Designing a nanobody against copper resistance protein NlpE

The target, NlpE from Uruburuella (possibly one domain of it): MSRFKTLFYPLAAAWALAACAAPSAPTAPVAPDMHNARISLDWAGTYQGTLPCASCSGIRTELILRDNGSYDLRETYLGNPQTAFEGRGTFSWNPAGDTVTLYRDGRSYFVGENHLIALDADGRRVEGALAEAYILQKTH

The starting nanobody, numbered sequentially like the target: QVQLVESGGGLVQVGGSLRLSCVVSGSISNIYLVGWYRQAPGKRREMVADIAYLGDTRYAGSVKGRFTISRDNAKKTSYLQMNNVKPEDTGVYYCRLRGFGEYWGQGTQVTVSS

Here is the predicted structure of the unmutated complex.
């Protein structure tokens, strides 16, 4: 009696390949706009300006947007005494590719050529005499 | 013109429950971080819980499992459900909103009695 036939099945193991989930970034198709800021502009970089402040003399703002989708935000509330706040995280583009929103803070910026416009609480640009006060310039 | 109004503070017995509310008024989108902070006498104001506009939450370790933060965007309201309260939970509770700017409520007192 010889006991030397153990058949090993080479399992055709091919399934560890449960398809890598496609990123679900675009939920709805947006008509191609080859001129939107995400696609058309050199938007990554450092942006600076002094934003209006209801309770202080201004908010000196530095915002860094990186190609990998990360940001750093520094805000200095100008006054006596001065205080500083720092934030970091990721940002997302709106479907049109012209606006970024910081996570988790929720602050939004319109992305122009070599500048950002800080948007108001409704996600709109401030109009009228103060409109230019909300511009952050790219400094690189 | 963004204002935060807290309510629901008061006296509660140890082991009891209390629900705080924070109503956001003014013209604002729902894209903001809202949270609750507290300050006991002689201590720094500390974060208790917050909830981002996509619904993810954070809790201070001292309240995790006992407190629950939620938000109702249609009512522009945040809630802090405080269960199994302890004497250490006594303090002034402030609502905070961060988005286009930073806003604080005036606070509501919570007192846990033994």
């Amino acid at each position: 009696m010889s006991r030397f036939k153990t058949l090993f099945y080479p399992l055709a193991a091919a399934w560890a390949l449960a398809a890598c989930a496609a990123p679900s970034a675009p939920t709805a198709p947006v008509a191609p706009d080859m001129h939107n800021a995400r696609i058309s502009l050199d938007w990554a970089g450092t942006y600076q300006g002094t934003l209006p402040c209801a309770s202080c003399s201004g908010i000196r703002t530095e915002l860094i947007l990186r190609d990998n989708g990360s940001y750093d935000l520094r805000e200095t509330y100008l006054g006596n005494p001065q205080t500083a706040f720092e934030g970091r995280g990721t940002f997302s583009w709106n479907p049109a590719g012209d606006t970024v929103t910081l996570y988790r803070d929720g602050r939004s910026y319109f992305v122009g050529e070599n500048h950002l416009i800080a948007l108001d609480a409704d996600g709109r640009r401030v109009e009228g005499a103060l409109a230019e006060a909300y511009i952050l310039q790219k400094t690189h | 013109q963004v204002q935060l109004v807290e309510s629901g503070g008061g006296l509660v017995q140890v082991g009891g429950s209390l629900r705080l509310s924070c109503v956001v008024s003014g013209s604002i989108s729902n894209i903001y971080l809202v949270g609750w902070y507290r300050q006991a006498p002689g201590k720094r104001r500390e974060m208790v819980a917050d909830i981002a506009y996509l619904g993810d939450t954070r809790y201070a370790g001292s309240v995790k499992g006992r407190f629950t933060i939620s938000r109702d965007n249609a009512k522009k309201t945040s809630y802090l459900q405080m269960n199994n309260v302890k004497p250490e939970d006594t303090g002034v509770y402030y609502c905070r909103l961060r988005g286009f700017g930073e806003y604080w409520g005036q606070g509501t007192q919570v007192t846990v009695s033994s």

Every structure and outcome here comes from computer prediction, not from a laboratory experiment.

Round 1. Is the binder predicted to be better or worse with Arg98Gly? Arg98 lies in CDR3, its contacts unknown because the starting design has no reliable docking position. Result: worse. The variant also docks uncertainly, so the structure offers no explanation, and the start remains the running best.

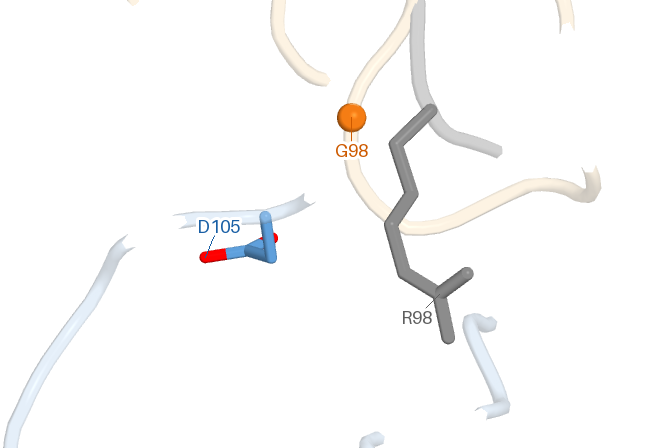
Arg98Gly near target Asp105, with the old binder overlaid on the new pose, the old side chain gray, the new orange and target residues blue. Dashes in these pictures mark polar contacts in a single prediction; the text counts only contacts that most of the models share.

Round 2. If we make Gly99Ser, do we lose predicted affinity? This CDR3 glycine has no known partner. Result: yes, it falls. Serine restricts the backbone more than glycine, but with neither design convincingly docked, the cause is unknown.

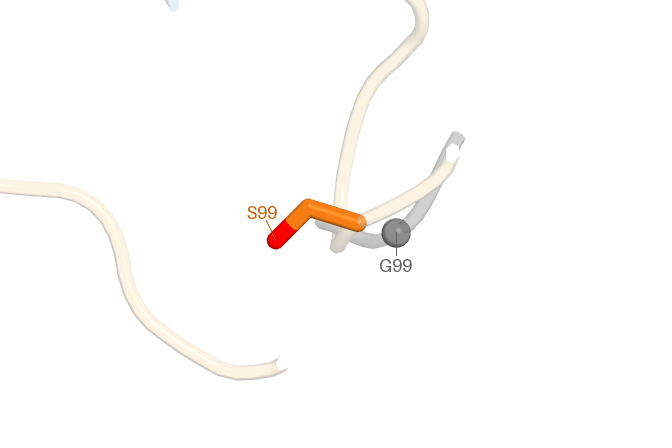
Gly99Ser in overlay, with no target residue near enough to draw.

Round 3. Is predicted binding lost with Ile51Tyr? Ile51 is in CDR2, with no established contacts. Result: yes, it declines. The bulkier tyrosine brings no dependable pose that could show why.

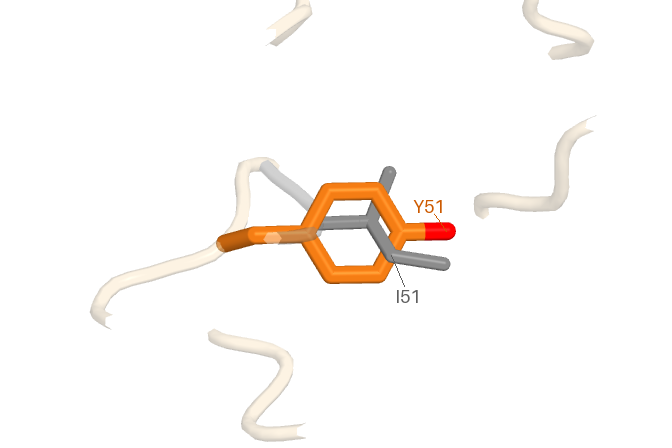
Ile51Tyr in overlay, with no target residue within drawing range.

Round 4. Do Ile51Pro and Asp56Val in CDR2, with Phe100Tyr in CDR3, improve predicted binding? None of the old residues has a known partner. Result: no, they make it worse. Docking stays uncertain, and no single mutation can be blamed.

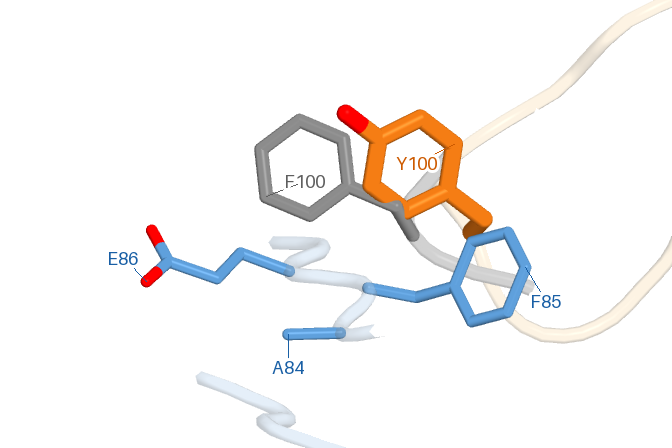
Phe100Tyr in overlay beside target Ala84, Phe85 and Glu86.

Round 5. Weaker or stronger in prediction: the binder with Ile31Thr? What this CDR1 isoleucine touches is unresolved. Result: weaker. Threonine is smaller and more polar, but there are no trustworthy contacts to interpret. The start is still the running best.

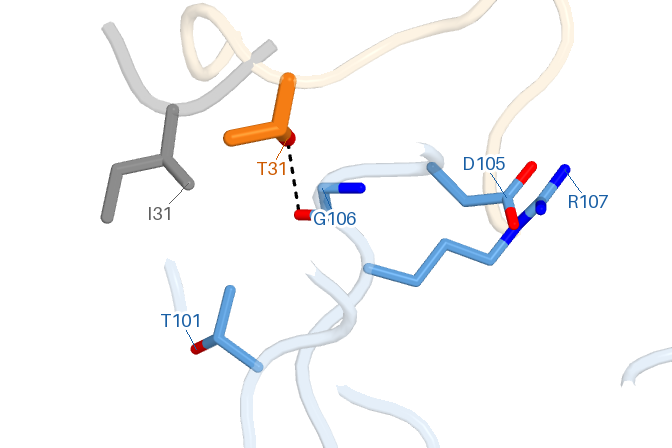
Ile31Thr with target Thr101, Asp105, Gly106 and Arg107.

Round 6. Do Asn30Lys and Leu33Gln in CDR1, with Asp56Glu in CDR2, make a better or worse binder in the model? The old residues have no defined contacts. Result: a far better one, and the new running best. A credible pose emerges. Lys30 rests against target Ala121 and hydrogen-bonds to its backbone, Gln33 leans on target Phe85, and Glu56 lies along target Arg104, forming a salt bridge. Glutamate's extra reach may help, but the three mutations share the credit.

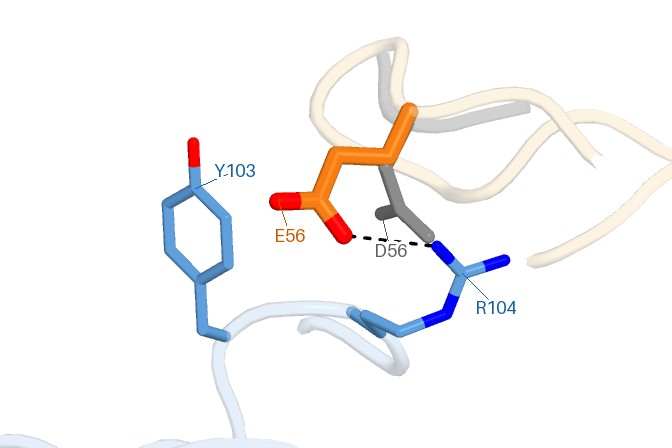
Asp56Glu in overlay beside target Tyr103 and Arg104.

Round 7. If we make Ser29Thr, Arg98Asn and Tyr103Pro, do we lose predicted affinity? In CDR1, Ser29 grazes target Ala121. In CDR3, the binder's Tyr103 rests on target Ser55, while Arg98 forms salt bridges with target Glu75 and Asp105, hydrogen-bonds to Tyr77, and lies against Tyr77 and Phe85. Result: yes, it falls sharply, and the round 6 design stays. The variant no longer docks reliably. Losing arginine's charge is a plausible cause, though the other mutations may contribute.

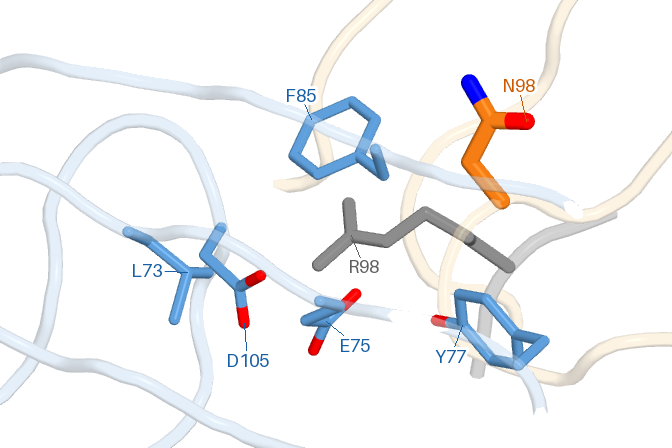
Arg98Asn overlaid on the earlier pose, among target Leu73, Glu75, Tyr77, Phe85 and Asp105.

Round 8. Is predicted binding lost with Leu54Asn? This CDR2 leucine sits against target Tyr103. Result: no, it is gained, and Asn54 joins the running best. Asparagine keeps that contact, also touches target Arg104, and makes a backbone-to-backbone hydrogen bond with it. The binder's Tyr53 now meets target Asp105. Since the new bond uses the backbone, asparagine probably helps by letting the loop settle closer.

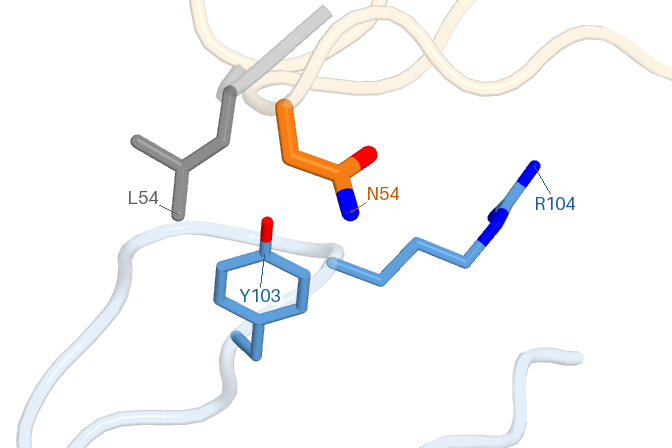
Leu54Asn beside target Tyr103 and Arg104.

Round 9. Does Ala52Gly improve predicted binding? In CDR2, Ala52 presses against target Arg104. Result: yes, and Gly52 is carried forward. Glycine only brushes Arg104, but CDR1 rearranges. Lys30 trades its hydrogen bond to target Ala121 for a salt bridge with target Asp122. Ile31 settles onto target Gly106 and Ala121, while Tyr32 leaves target Gly106 and Arg107. Removing the methyl group may give the loops room to seat better.

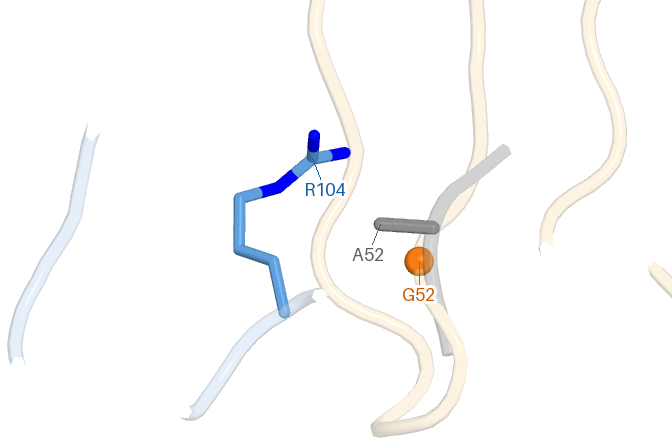
Ala52Gly next to target Arg104.

Round 10. Weaker or stronger in prediction: the binder with Ile31Ser? Ile31 covers target Gly106 and Ala121. Result: weaker, so the round 9 design stays. Serine only skims target Asp105 and Gly106, and the binder's Lys30 loses its salt bridge. Isoleucine's nonpolar bulk probably fills this spot and steadies its neighbor.

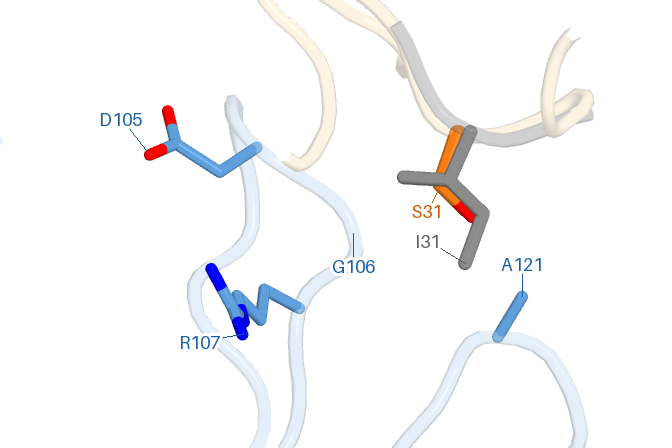
Ile31Ser with target Asp105, Gly106, Arg107 and Ala121.

Round 11. Is the binder predicted to be better or worse with Tyr53Arg, Asn54Leu and Glu102Asp? Tyr53 lies over target Asp105 and Gly106 and makes a backbone-to-backbone hydrogen bond with Arg104. Asn54 touches target Tyr103. In CDR3, Glu102 rests on target Tyr77 and Thr83 and hydrogen-bonds to Thr83 and, through backbone, to Ser55. Result: worse, and the mutations are dropped. Arg53 and Leu54 hold no lasting contact, while the shorter Asp102 keeps both hydrogen bonds but loses the packing against Thr83. The binder's Ile31 and Gln33 lose packing too, although Lys30 and Tyr32 gain contacts. A loosened CDR2 seems the likeliest cause, but the effects cannot be separated.

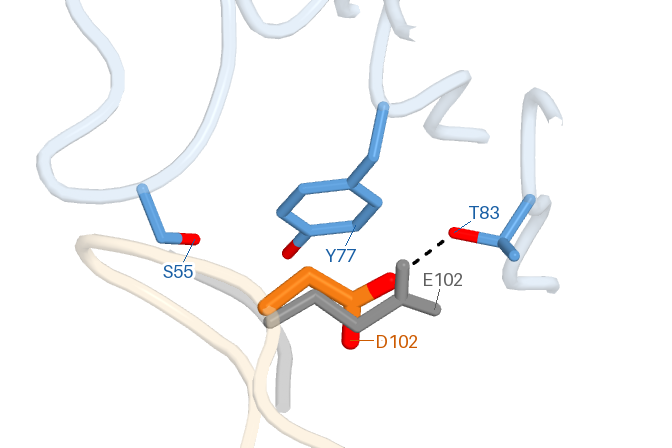
Glu102Asp with target Ser55, Tyr77 and Thr83.

Round 12. If we make Tyr53Asp alone, do we lose predicted affinity? Tyr53 lies along the target loop from Arg104 to Gly106. Result: yes, it drops steeply, and the running best is unchanged. The pose becomes unreliable. Aspartate removes the ring's broad surface and puts a negative charge near target Asp105, both probably costly.

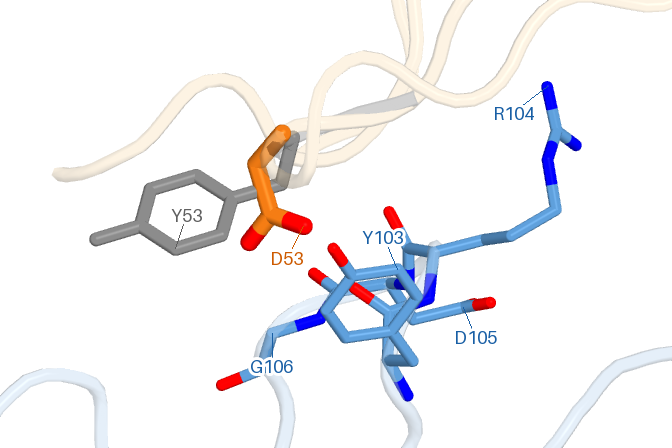
Tyr53Asp overlaid on the earlier pose, beside target Tyr103, Arg104, Asp105 and Gly106.

Round 13. Is predicted binding lost with Lys30Arg, Asp50Asn and Tyr53Phe? Lys30 forms a salt bridge with target Asp122, Asp50 in CDR2 forms one with target Arg104, and Tyr53 covers target Asp105 and Gly106. Result: yes, it declines greatly, and none is kept. No dependable pose remains. Arg30 retains the charge and Phe53 the ring, so suspicion falls on neutralizing Asp50, though this round cannot isolate it.

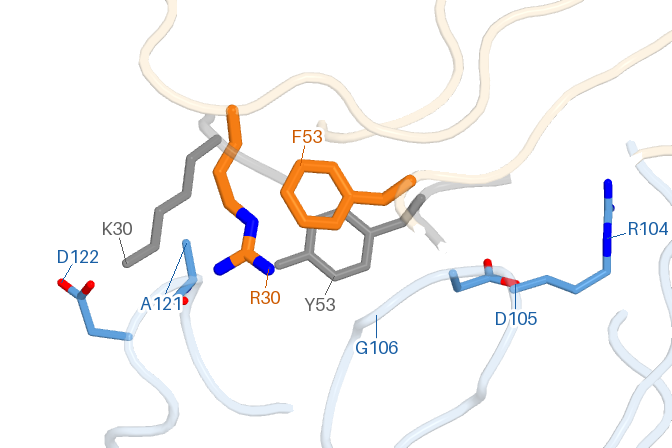
Lys30Arg and Tyr53Phe overlaid on the earlier pose, with target Arg104, Asp105, Gly106, Ala121 and Asp122.

Round 14. Does Arg98Tyr improve predicted binding? Arg98 bridges target Glu75 and Asp105, hydrogen-bonds to Tyr77 and rests on Phe85. Result: no, it makes it far worse, and Arg98 stays. Tyrosine keeps only the Phe85 contact. In CDR1, Lys30 loses its salt bridge and Ile31 its packing, while Tyr32 and Gln33 pick up contacts. The two target acids apparently need a positive partner, consistent with the poorer designs carrying glycine or asparagine here.

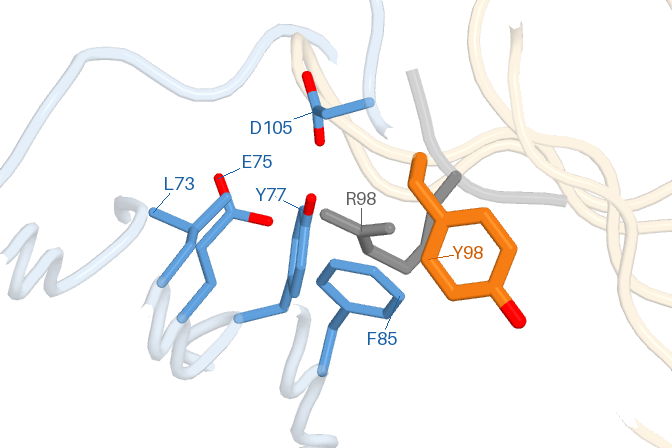
Arg98Tyr among target Leu73, Glu75, Tyr77, Phe85 and Asp105.

Round 15. Weaker or stronger in prediction: the binder with Ile31Gly? Ile31 sits against target Gly106 and Ala121. Result: weaker, and the mutation is dropped. Glycine scarcely reaches target Asp105. Lys30 again loses its salt bridge, and Gln33 shifts its packing from target Asp105 to Phe85. As with serine, too little side chain seems to leave CDR1 poorly supported.

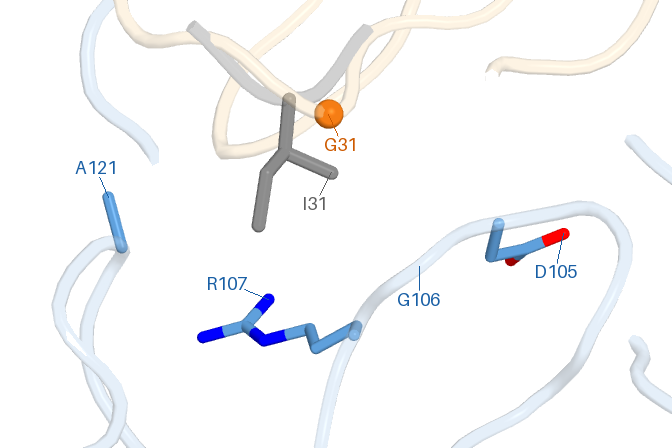
Ile31Gly with target Asp105, Gly106, Arg107 and Ala121.

The best design overall comes from round 9 and carries Asn30Lys, Leu33Gln, Ala52Gly, Leu54Asn and Asp56Glu. It has a well-defined modelled interface and is predicted to bind far better than the start.

Its sequence: QVQLVESGGGLVQVGGSLRLSCVVSGSISKIYQVGWYRQAPGKRREMVADIGYNGETRYAGSVKGRFTISRDNAKKTSYLQMNNVKPEDTGVYYCRLRGFGEYWGQGTQVTVSS

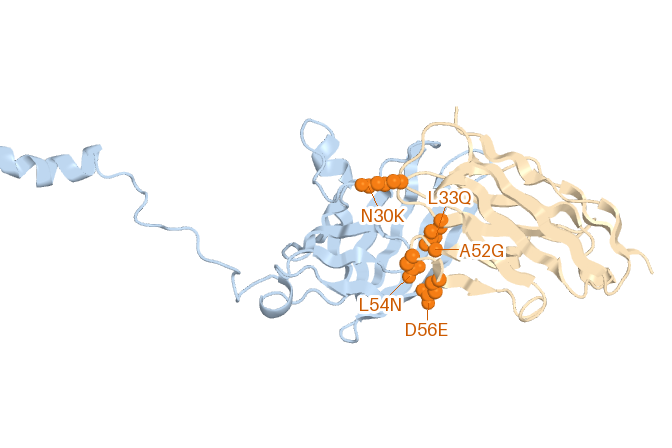
The whole final complex, with the target pale blue, the binder pale orange and side chains that differ from the start as orange spheres.

What does this target want? The predictions favor matched charges around its loop from Tyr103 to Gly106. The binder's Arg98 pairs with target Glu75 and Asp105, Asp50 and Glu56 pair with target Arg104, and Lys30 reaches target Asp122. Of these, only Arg98 is tested alone.

They also favor a bulky nonpolar residue at binder position 31, tyrosine at 53, glycine over alanine at 52 and asparagine over leucine at 54. The binder's Gln33 adds hydrogen bonds to target Asp105 and the Arg104 backbone. In CDR3, Phe100 rests on target Arg107, Asp120 and Ala121, and Glu102 on target Tyr77 and Thr83, although neither is varied alone.

The predictions argue against removing the positive charge at binder position 98, shrinking 31 or placing an acid at 53, and more tentatively against neutralizing Asp50.